# Fitting a nanobody to the helices of HPr

How does a binder grip a surface where small, nonpolar residues lie among charged ones? It must cover the nonpolar patches without crowding them or stranding a charge away from water. That is the problem posed by this site on the phosphocarrier protein HPr from Planctomycetia. All structures and effects described here are computed predictions, not measurements.

Target sequence: MTMDEEPTRTRRVRIVNAYGLHMRPASKFVAIAKDFRSDIRVEHQGARVDGKSLLEMTCLAAECGTTIGLEARGPDADEALDALAGLVAAGFHMTEEDYAP

Starting nanobody: QVKLQESGGGLVQPGGSLRLSCASSVPLSRFASVGWYRQAPGKQRELVAGIVAEVHTDYADSVKGRFTISRDDAKNTVFLQMNSLTTEDTAVYYCNAIEFRGDDVSEYWGQGTQVTVSS

This is the structural model for those sequences.
């Protein structure tokens, strides 16, 4: 283990929004992930995708109640994980109840 | 011992405005996410507006253009400016914050403030 290798930071976080990681949550995730210089990867049930790719993120199809792995490597990896894990823990700020009664 | 305390709710006529405040007992910089949720009678609690990583805002489609979330880190306070209110905005509004403490995830809720939009 040397100073020449940037360590990969990891965090596992639970999906809490009712419809899981569909197109709109994935879009919010990708938008935030692109603000960071670090490489971002997301793991779910053995699949490992680029966290800055909307196409790949929507393919994960992670459901409510499941846990995804967040991985970041780069100069702002800790900040990236904090922001992205915060988004996931907040249910991607989804407004799934935008329907009047 | 993180505590969130909402204020600023009340009765307002349609078309009116309110500003909600959420005072935090700790610096806002500790939070990965802050936000406002609301719950109308008979409905599930839903997100109204949120801030992630201090700068990334998000809004419910039903409030876009009418509501603005902001934060004042010097006062440890999160705000929700609510303009052009309608009766469908009637709900209890809750402040929420998410904090990472090492490997732990902590979620904090205020007790809520009632907003009633009625003519």
């Amino acid at each position: 283990m040397t100073m020449d290798e940037e360590p990969t930071r990891t965090r596992r976080v639970r999906i809490v929004n009712a419809y899981g990681l569909h197109m709109r949550p994935a879009s919010k995730f990708v938008a935030i992930a692109k603000d960071f210089r670090s490489d971002i990867r997301v793991e779910h049930q053995g699949a490992r995708v680029d966290g800055k790719s909307l196409l790949e993120m929507t393919c994960l199809a992670a459901e409510c109640g499941t846990t995804i792995g967040l991985e970041a490597r780069g100069p702002d990896a800790d900040e990236a994980l904090d922001a992205l894990a915060g988004l996931v823990a907040a249910g991607f700020h989804m407004t799934e109840e935008d329907y009047a009664p | 011992q993180v505590k969130l305390q909402e204020s600023g709710g009340g009765l307002v006529q349609p078309g009116g405005s309110l500003r909600l405040s959420c005072a935090s007992s700790v610096p806002l910089s500790r939070f990965a996410s802050v936000g406002w949720y609301r719950q109308a009678p008979g409905k599930q609690r839903e997100l109204v507006a949120g801030i992630v990583a201090e700068v990334h805002t998000d809004y419910a489609d039903s409030v876009k253009g009418r509501f603005t979330i902001s934060r004042d880190d010097a006062k440890n306070t999160v705000f929700l400016q609510m303009n052009s209110l309608t009766t469908e905005d009637t709900a209890v509004y809750y402040c929420n914050a998410i904090e990472f403490r090492g490997d732990d995830v902590s979620e904090y809720w205020g007790q809520g403030t009632q907003v009633t939009v009625s003519s």

Residues are numbered sequentially along each chain, without an antibody numbering scheme. Each round applies replacements to the current lead, initially the starting nanobody.

## CDR3 and CDR2 along the helix

What does F100W do to predicted binding? It weakens it. The binder's F100, in CDR3, rests against target R11, A85 and G86. With tryptophan, the model cannot place the binder reliably, perhaps because the larger ring fits this spot poorly.

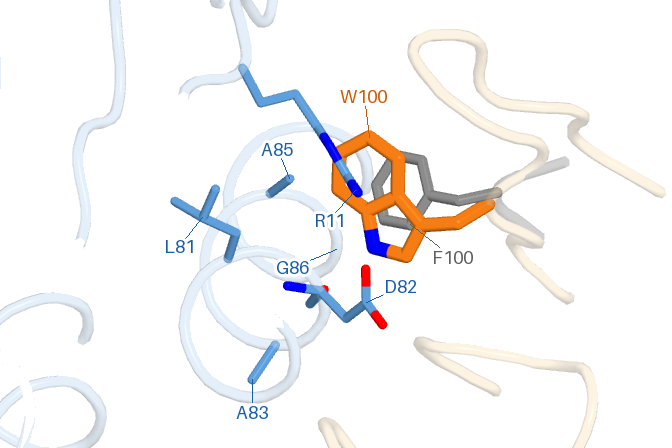
F100W on the earlier pose near target R11, A85 and G86, with the old side chain gray, the new one orange and target residues blue. The close-ups each come from a single predicted structure, whose polar contacts are dashed; the text counts only contacts that most of the models share.

Does F100N raise predicted binding? No, it lowers it, and the pose again becomes uncertain. Asparagine is smaller but polar, and probably a poor cover for target A85 and G86. Size alone therefore cannot explain both results.

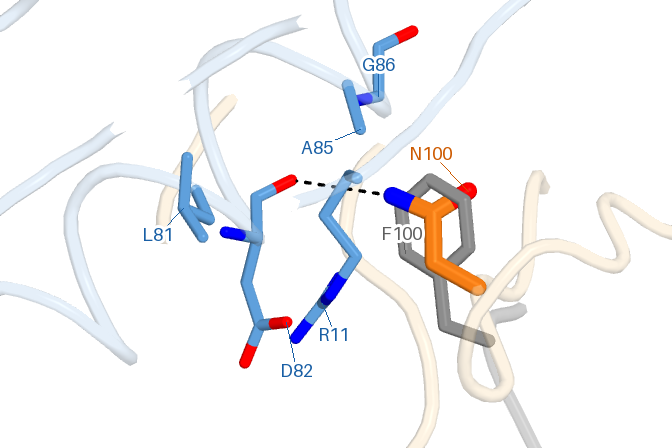
F100N beside target R11, A85 and G86.

Does A53I damage predicted binding? It does. The binder's A53, in CDR2, sits against target A83, while the isoleucine variant has no dependable pose. Two alanines can approach closely, and a branched side chain may force them apart.

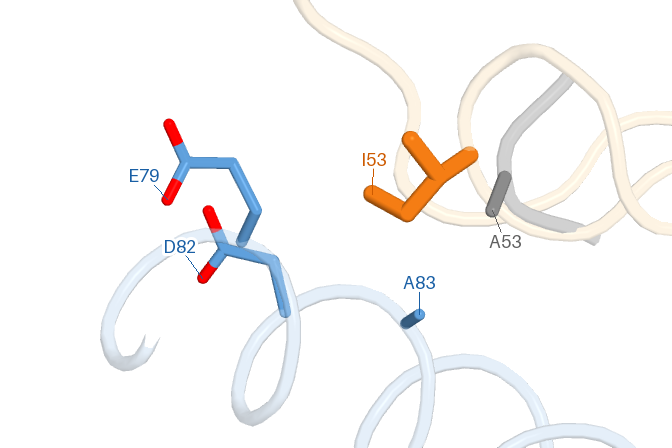
A53I near target E79, D82 and A83.

Is E54T a predicted improvement or a regression? An improvement, and it becomes the current lead. Neither residue at this CDR2 position keeps a steady hold on the target, so contacts do not explain the gain. Removing a negative charge near an acidic stretch of helix is one possibility.

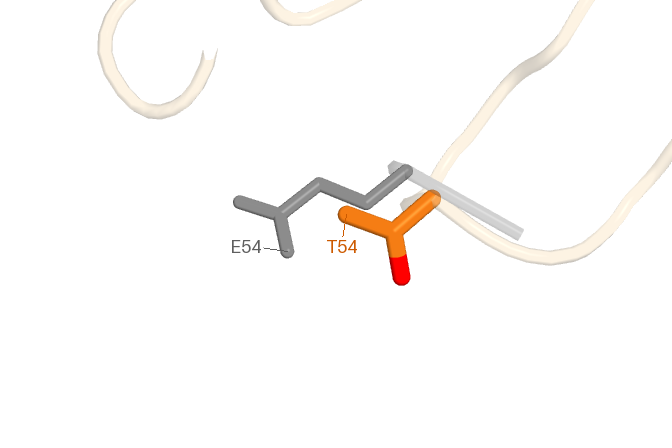
E54T, with no target residue close enough to draw.

## Around the target's K28 and H93

How does V52P/A53I/H56V/D58V rate for binding? Very harmful, by prediction, with no reliable pose. In CDR2, V52 meets target A83 and L87, and A53 meets A83. The binder's H56 lies against target I32 and hydrogen-bonds to D35, while its D58 touches target H93 and forms a salt bridge with K28. Valines can make neither polar link, but the blame cannot be apportioned, and A53I is already unfavorable alone.

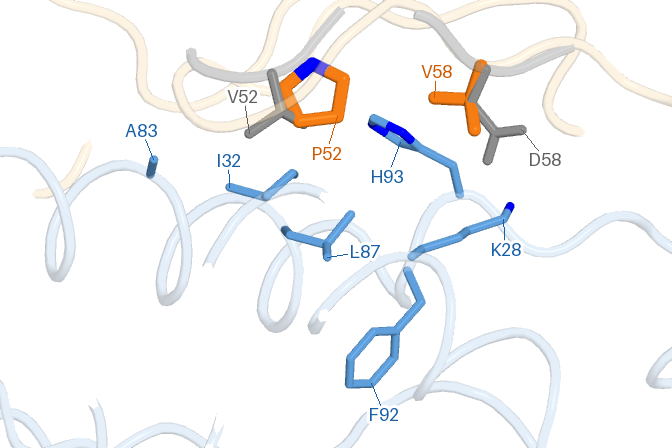
D58V and V52P on the earlier pose, near target K28, I32, A83, L87 and H93.

What does G50K/A53S/D58E/G102R do to modelled binding? It weakens it greatly, leaving the placement unresolved. The binder's G50 grazes target H93, and its G102 has no steady partner; both become long and positively charged. Serine adds polarity opposite target A83, and glutamate keeps the charge facing K28 but lengthens its reach. Any of these could contribute.

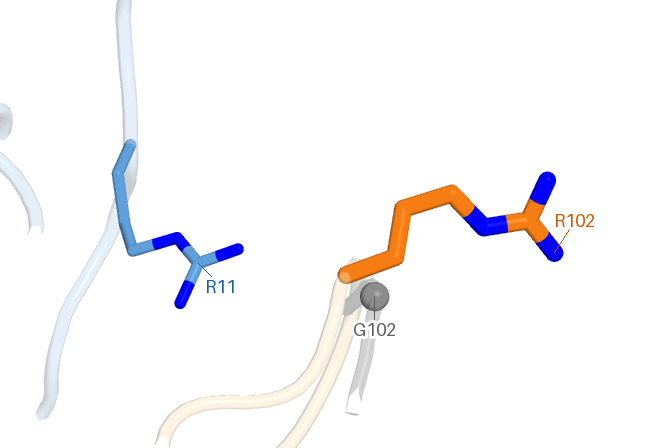
G102R on the earlier pose, beside target R11.

Does D58P raise predicted binding? No, it lowers it sharply, and no trustworthy pose remains. Proline cannot replace the aspartate's salt bridge to target K28, and it also constrains the backbone. The position evidently matters, though charge and backbone shape are not separated here.

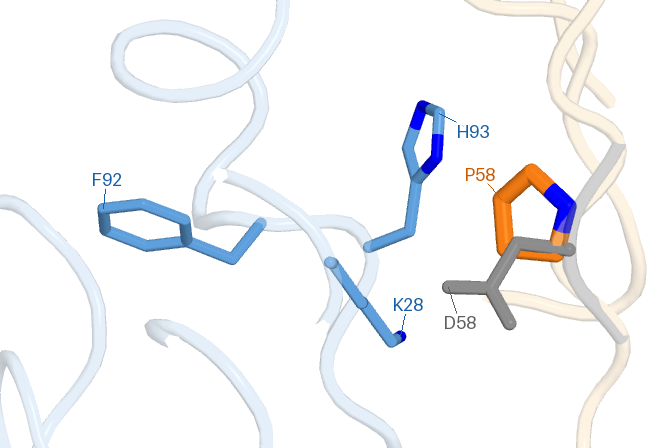
D58P on the earlier pose, near target K28, F92 and H93.

## CDR1 and CDR3 around the target's G86

Does A32P damage predicted binding? No, binding is stable, and the current lead stays. Alanine and proline at this CDR1 position both just brush target D82 and G86. The loop appears to accept a rigid ring here.

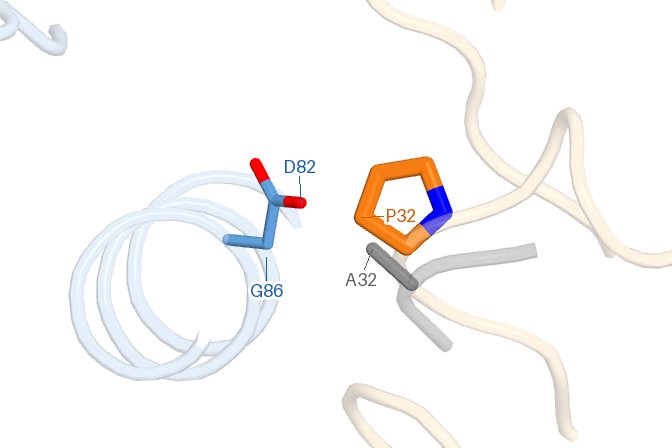
A32P beside target D82 and G86.

Is F100I an improvement or a regression? Neither; it is predicted to perform on par and is not kept. Isoleucine covers target A85 and G86 as phenylalanine does in the current lead. Taken with tryptophan and asparagine, this suggests a need for moderate nonpolar bulk, aromatic or not.

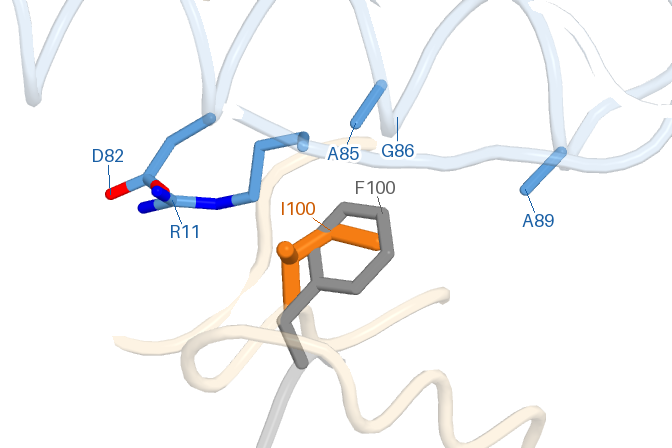
F100I near target R11, A85, G86 and A89.

How does G102W rate? Harmful to binding, the prediction suggests. The CDR3 glycine has no steady target contact, yet tryptophan leaves the pose in doubt. The loop may need glycine's flexibility or lack room for the ring.

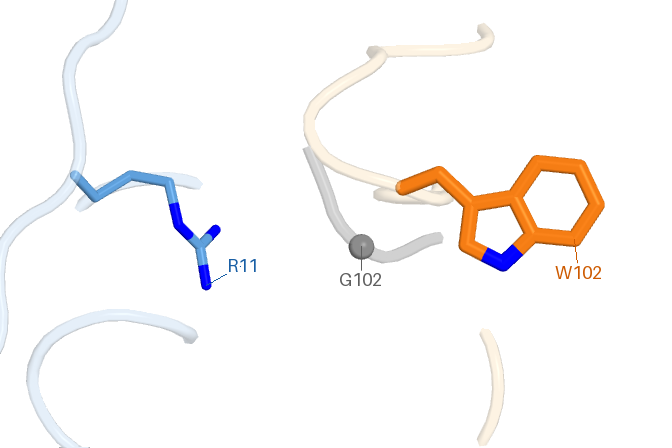
G102W beside target R11.

What does A32P/V34M/F100I/D104E do to predicted binding? It strengthens it greatly, and all four replacements enter the current lead. In CDR1, P32 now presses on target D82 and G86, and M34 gains a light touch on H93. In CDR3, I100 reaches target R11 as well as A85 and G86, while E104, like the aspartate before it, has no steady partner.

The unchanged D103 gains a hydrogen bond to the backbone of target R12, and the binder's V105 settles against target A89, suggesting that CDR3 seats better. A32P and F100I are each neutral alone, and the other two are untested alone, so the credit belongs to the combination.

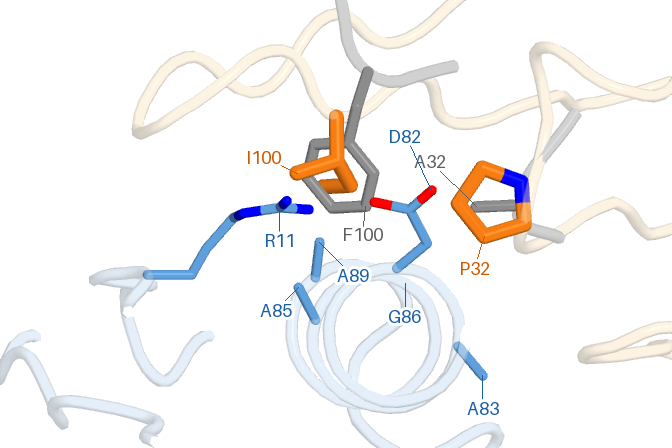
F100I and A32P near target R11, D82, A85 and G86.

Does P32D/S33G/I51F/Y59E raise predicted binding? No, it lowers it sharply, and the binder adopts a different pose. Its P32 had rested on target D82 and G86, while S33 touched G86 and hydrogen-bonded to H93. In CDR2, I51 and Y59 had skimmed target H93 and T95, respectively.

Now D32 merely grazes target L54, G33 and F51 graze target M23, and E59 has no steady contact. Repulsion from target D82 and loss of the serine hydroxyl are plausible causes, neither isolated.

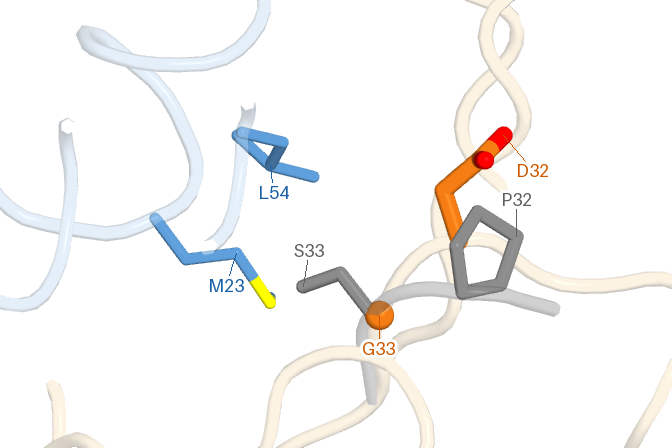
S33G and P32D near target M23 and L54, with the old binder laid onto the new pose.

Does I98G damage predicted binding? It does. The binder's I98, in CDR3, covers target A89 and A90. With glycine the pose shifts, and this position only brushes target L55 and C59. The isoleucine probably anchors the loop on the alanine patch.

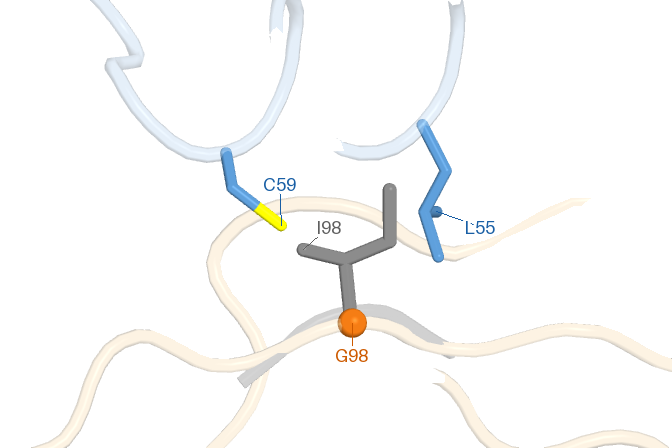
I98G near target L55 and C59, with the old binder laid onto the new pose.

Is S33T a predicted improvement or a regression? An improvement, and it joins the current lead. Serine hydrogen-bonds to target H93, whereas threonine bonds to the backbone of G86 and still lies against that residue. Its added methyl may orient the hydroxyl toward a backbone that glycine leaves accessible. The gain comes although the binder's D58 loses a hydrogen bond to target H93, and its framework E46 approaches the like-charged target E96.

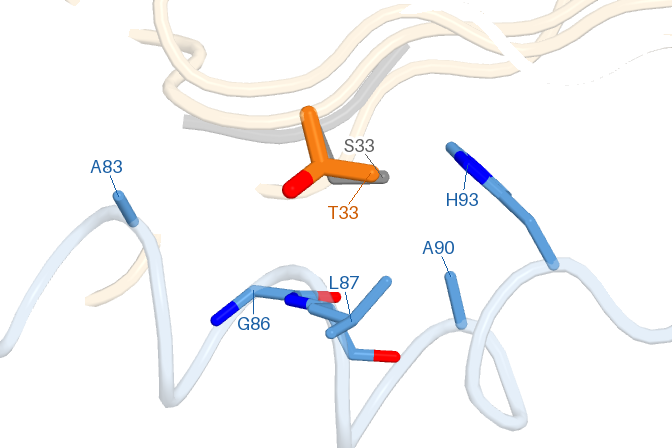
S33T among target G86, L87, A90 and H93.

## CDR2 and the edges of the site

How does P32K/I51T/D58F/D103E rate? Very harmful to predicted binding, with no credible pose. The binder's P32 contacts target D82, and its I51 lightly meets H93. Phenylalanine removes the charge that pairs D58 with target K28, and glutamate lengthens the residue that bonds to the R12 backbone. Lysine could in principle pair with target D82, but the set shows no benefit, and the individual effects are unknown.

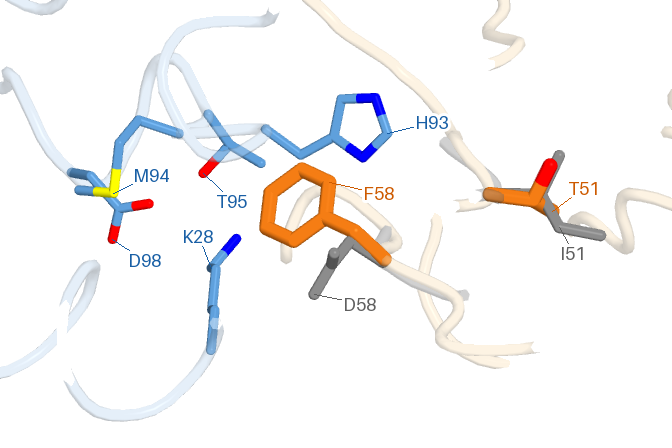
D58F and I51T on the earlier pose, near target K28, H93 and T95.

What does T57I do to predicted binding? Nothing notable, and the current lead stays. Neither side chain at this CDR2 position engages the target steadily. The neighboring H56 loses its close packing against target D35, without evident cost.

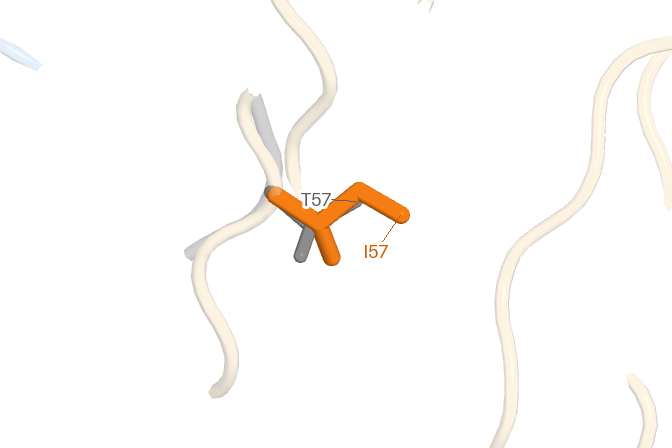
T57I, with no target residue close enough to draw.

Does V55G raise predicted binding? No, it lowers it. Neither residue holds the target steadily. Elsewhere, the binder's T33 gains contact with target H93, T54 meets target F36, D58 regains its hydrogen bond to H93, and E46 no longer crowds the charge of target E96. These apparently helpful shifts do not explain the loss; glycine may make CDR2 too flexible.

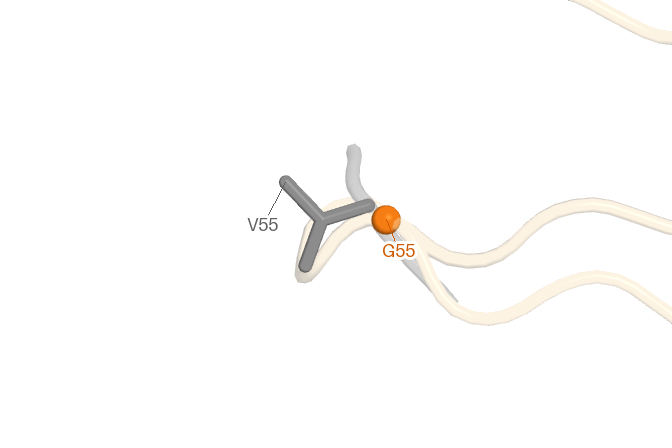
V55G, with no target residue close enough to draw.

## What the target wants

The best design carries A32P/S33T/V34M/E54T/F100I/D104E. It is predicted to bind far better than the start, with a confidently modelled interface.

Final nanobody: QVKLQESGGGLVQPGGSLRLSCASSVPLSRFPTMGWYRQAPGKQRELVAGIVATVHTDYADSVKGRFTISRDDAKNTVFLQMNSLTTEDTAVYYCNAIEIRGDEVSEYWGQGTQVTVSS

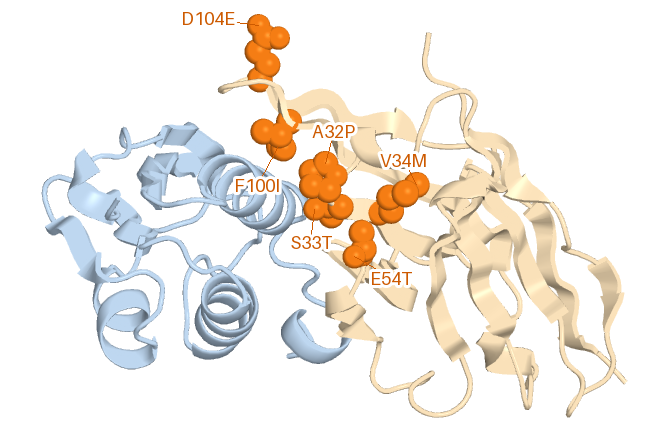
The final complex, with the target pale blue, the binder pale orange and the changed side chains as orange spheres.

The predictions favor close nonpolar cover of the target helix from A83 to A90. On the binder, that means isoleucine at 98, isoleucine or phenylalanine at 100, valines at 52 and 105, and a small alanine at 53. Threonine at 33 adds a hydrogen bond to the target's G86 backbone, with proline at 32 fitting beside it.

Around this core, the favored design pairs binder D58 with target K28, H56 with target D35, and D103 with the target's R12 backbone. Its G102 bonds through its own backbone to target R11, and framework L47 rests on target H93. Of these positions, only 58 and 102 are tested by single replacements.

The predictions disfavor added bulk at binder positions 53 and 102, tryptophan or asparagine at 100, proline at 58, and glycine at 55 or 98. They also favor threonine over glutamate at 54, so even a residue without steady target contacts deserves care.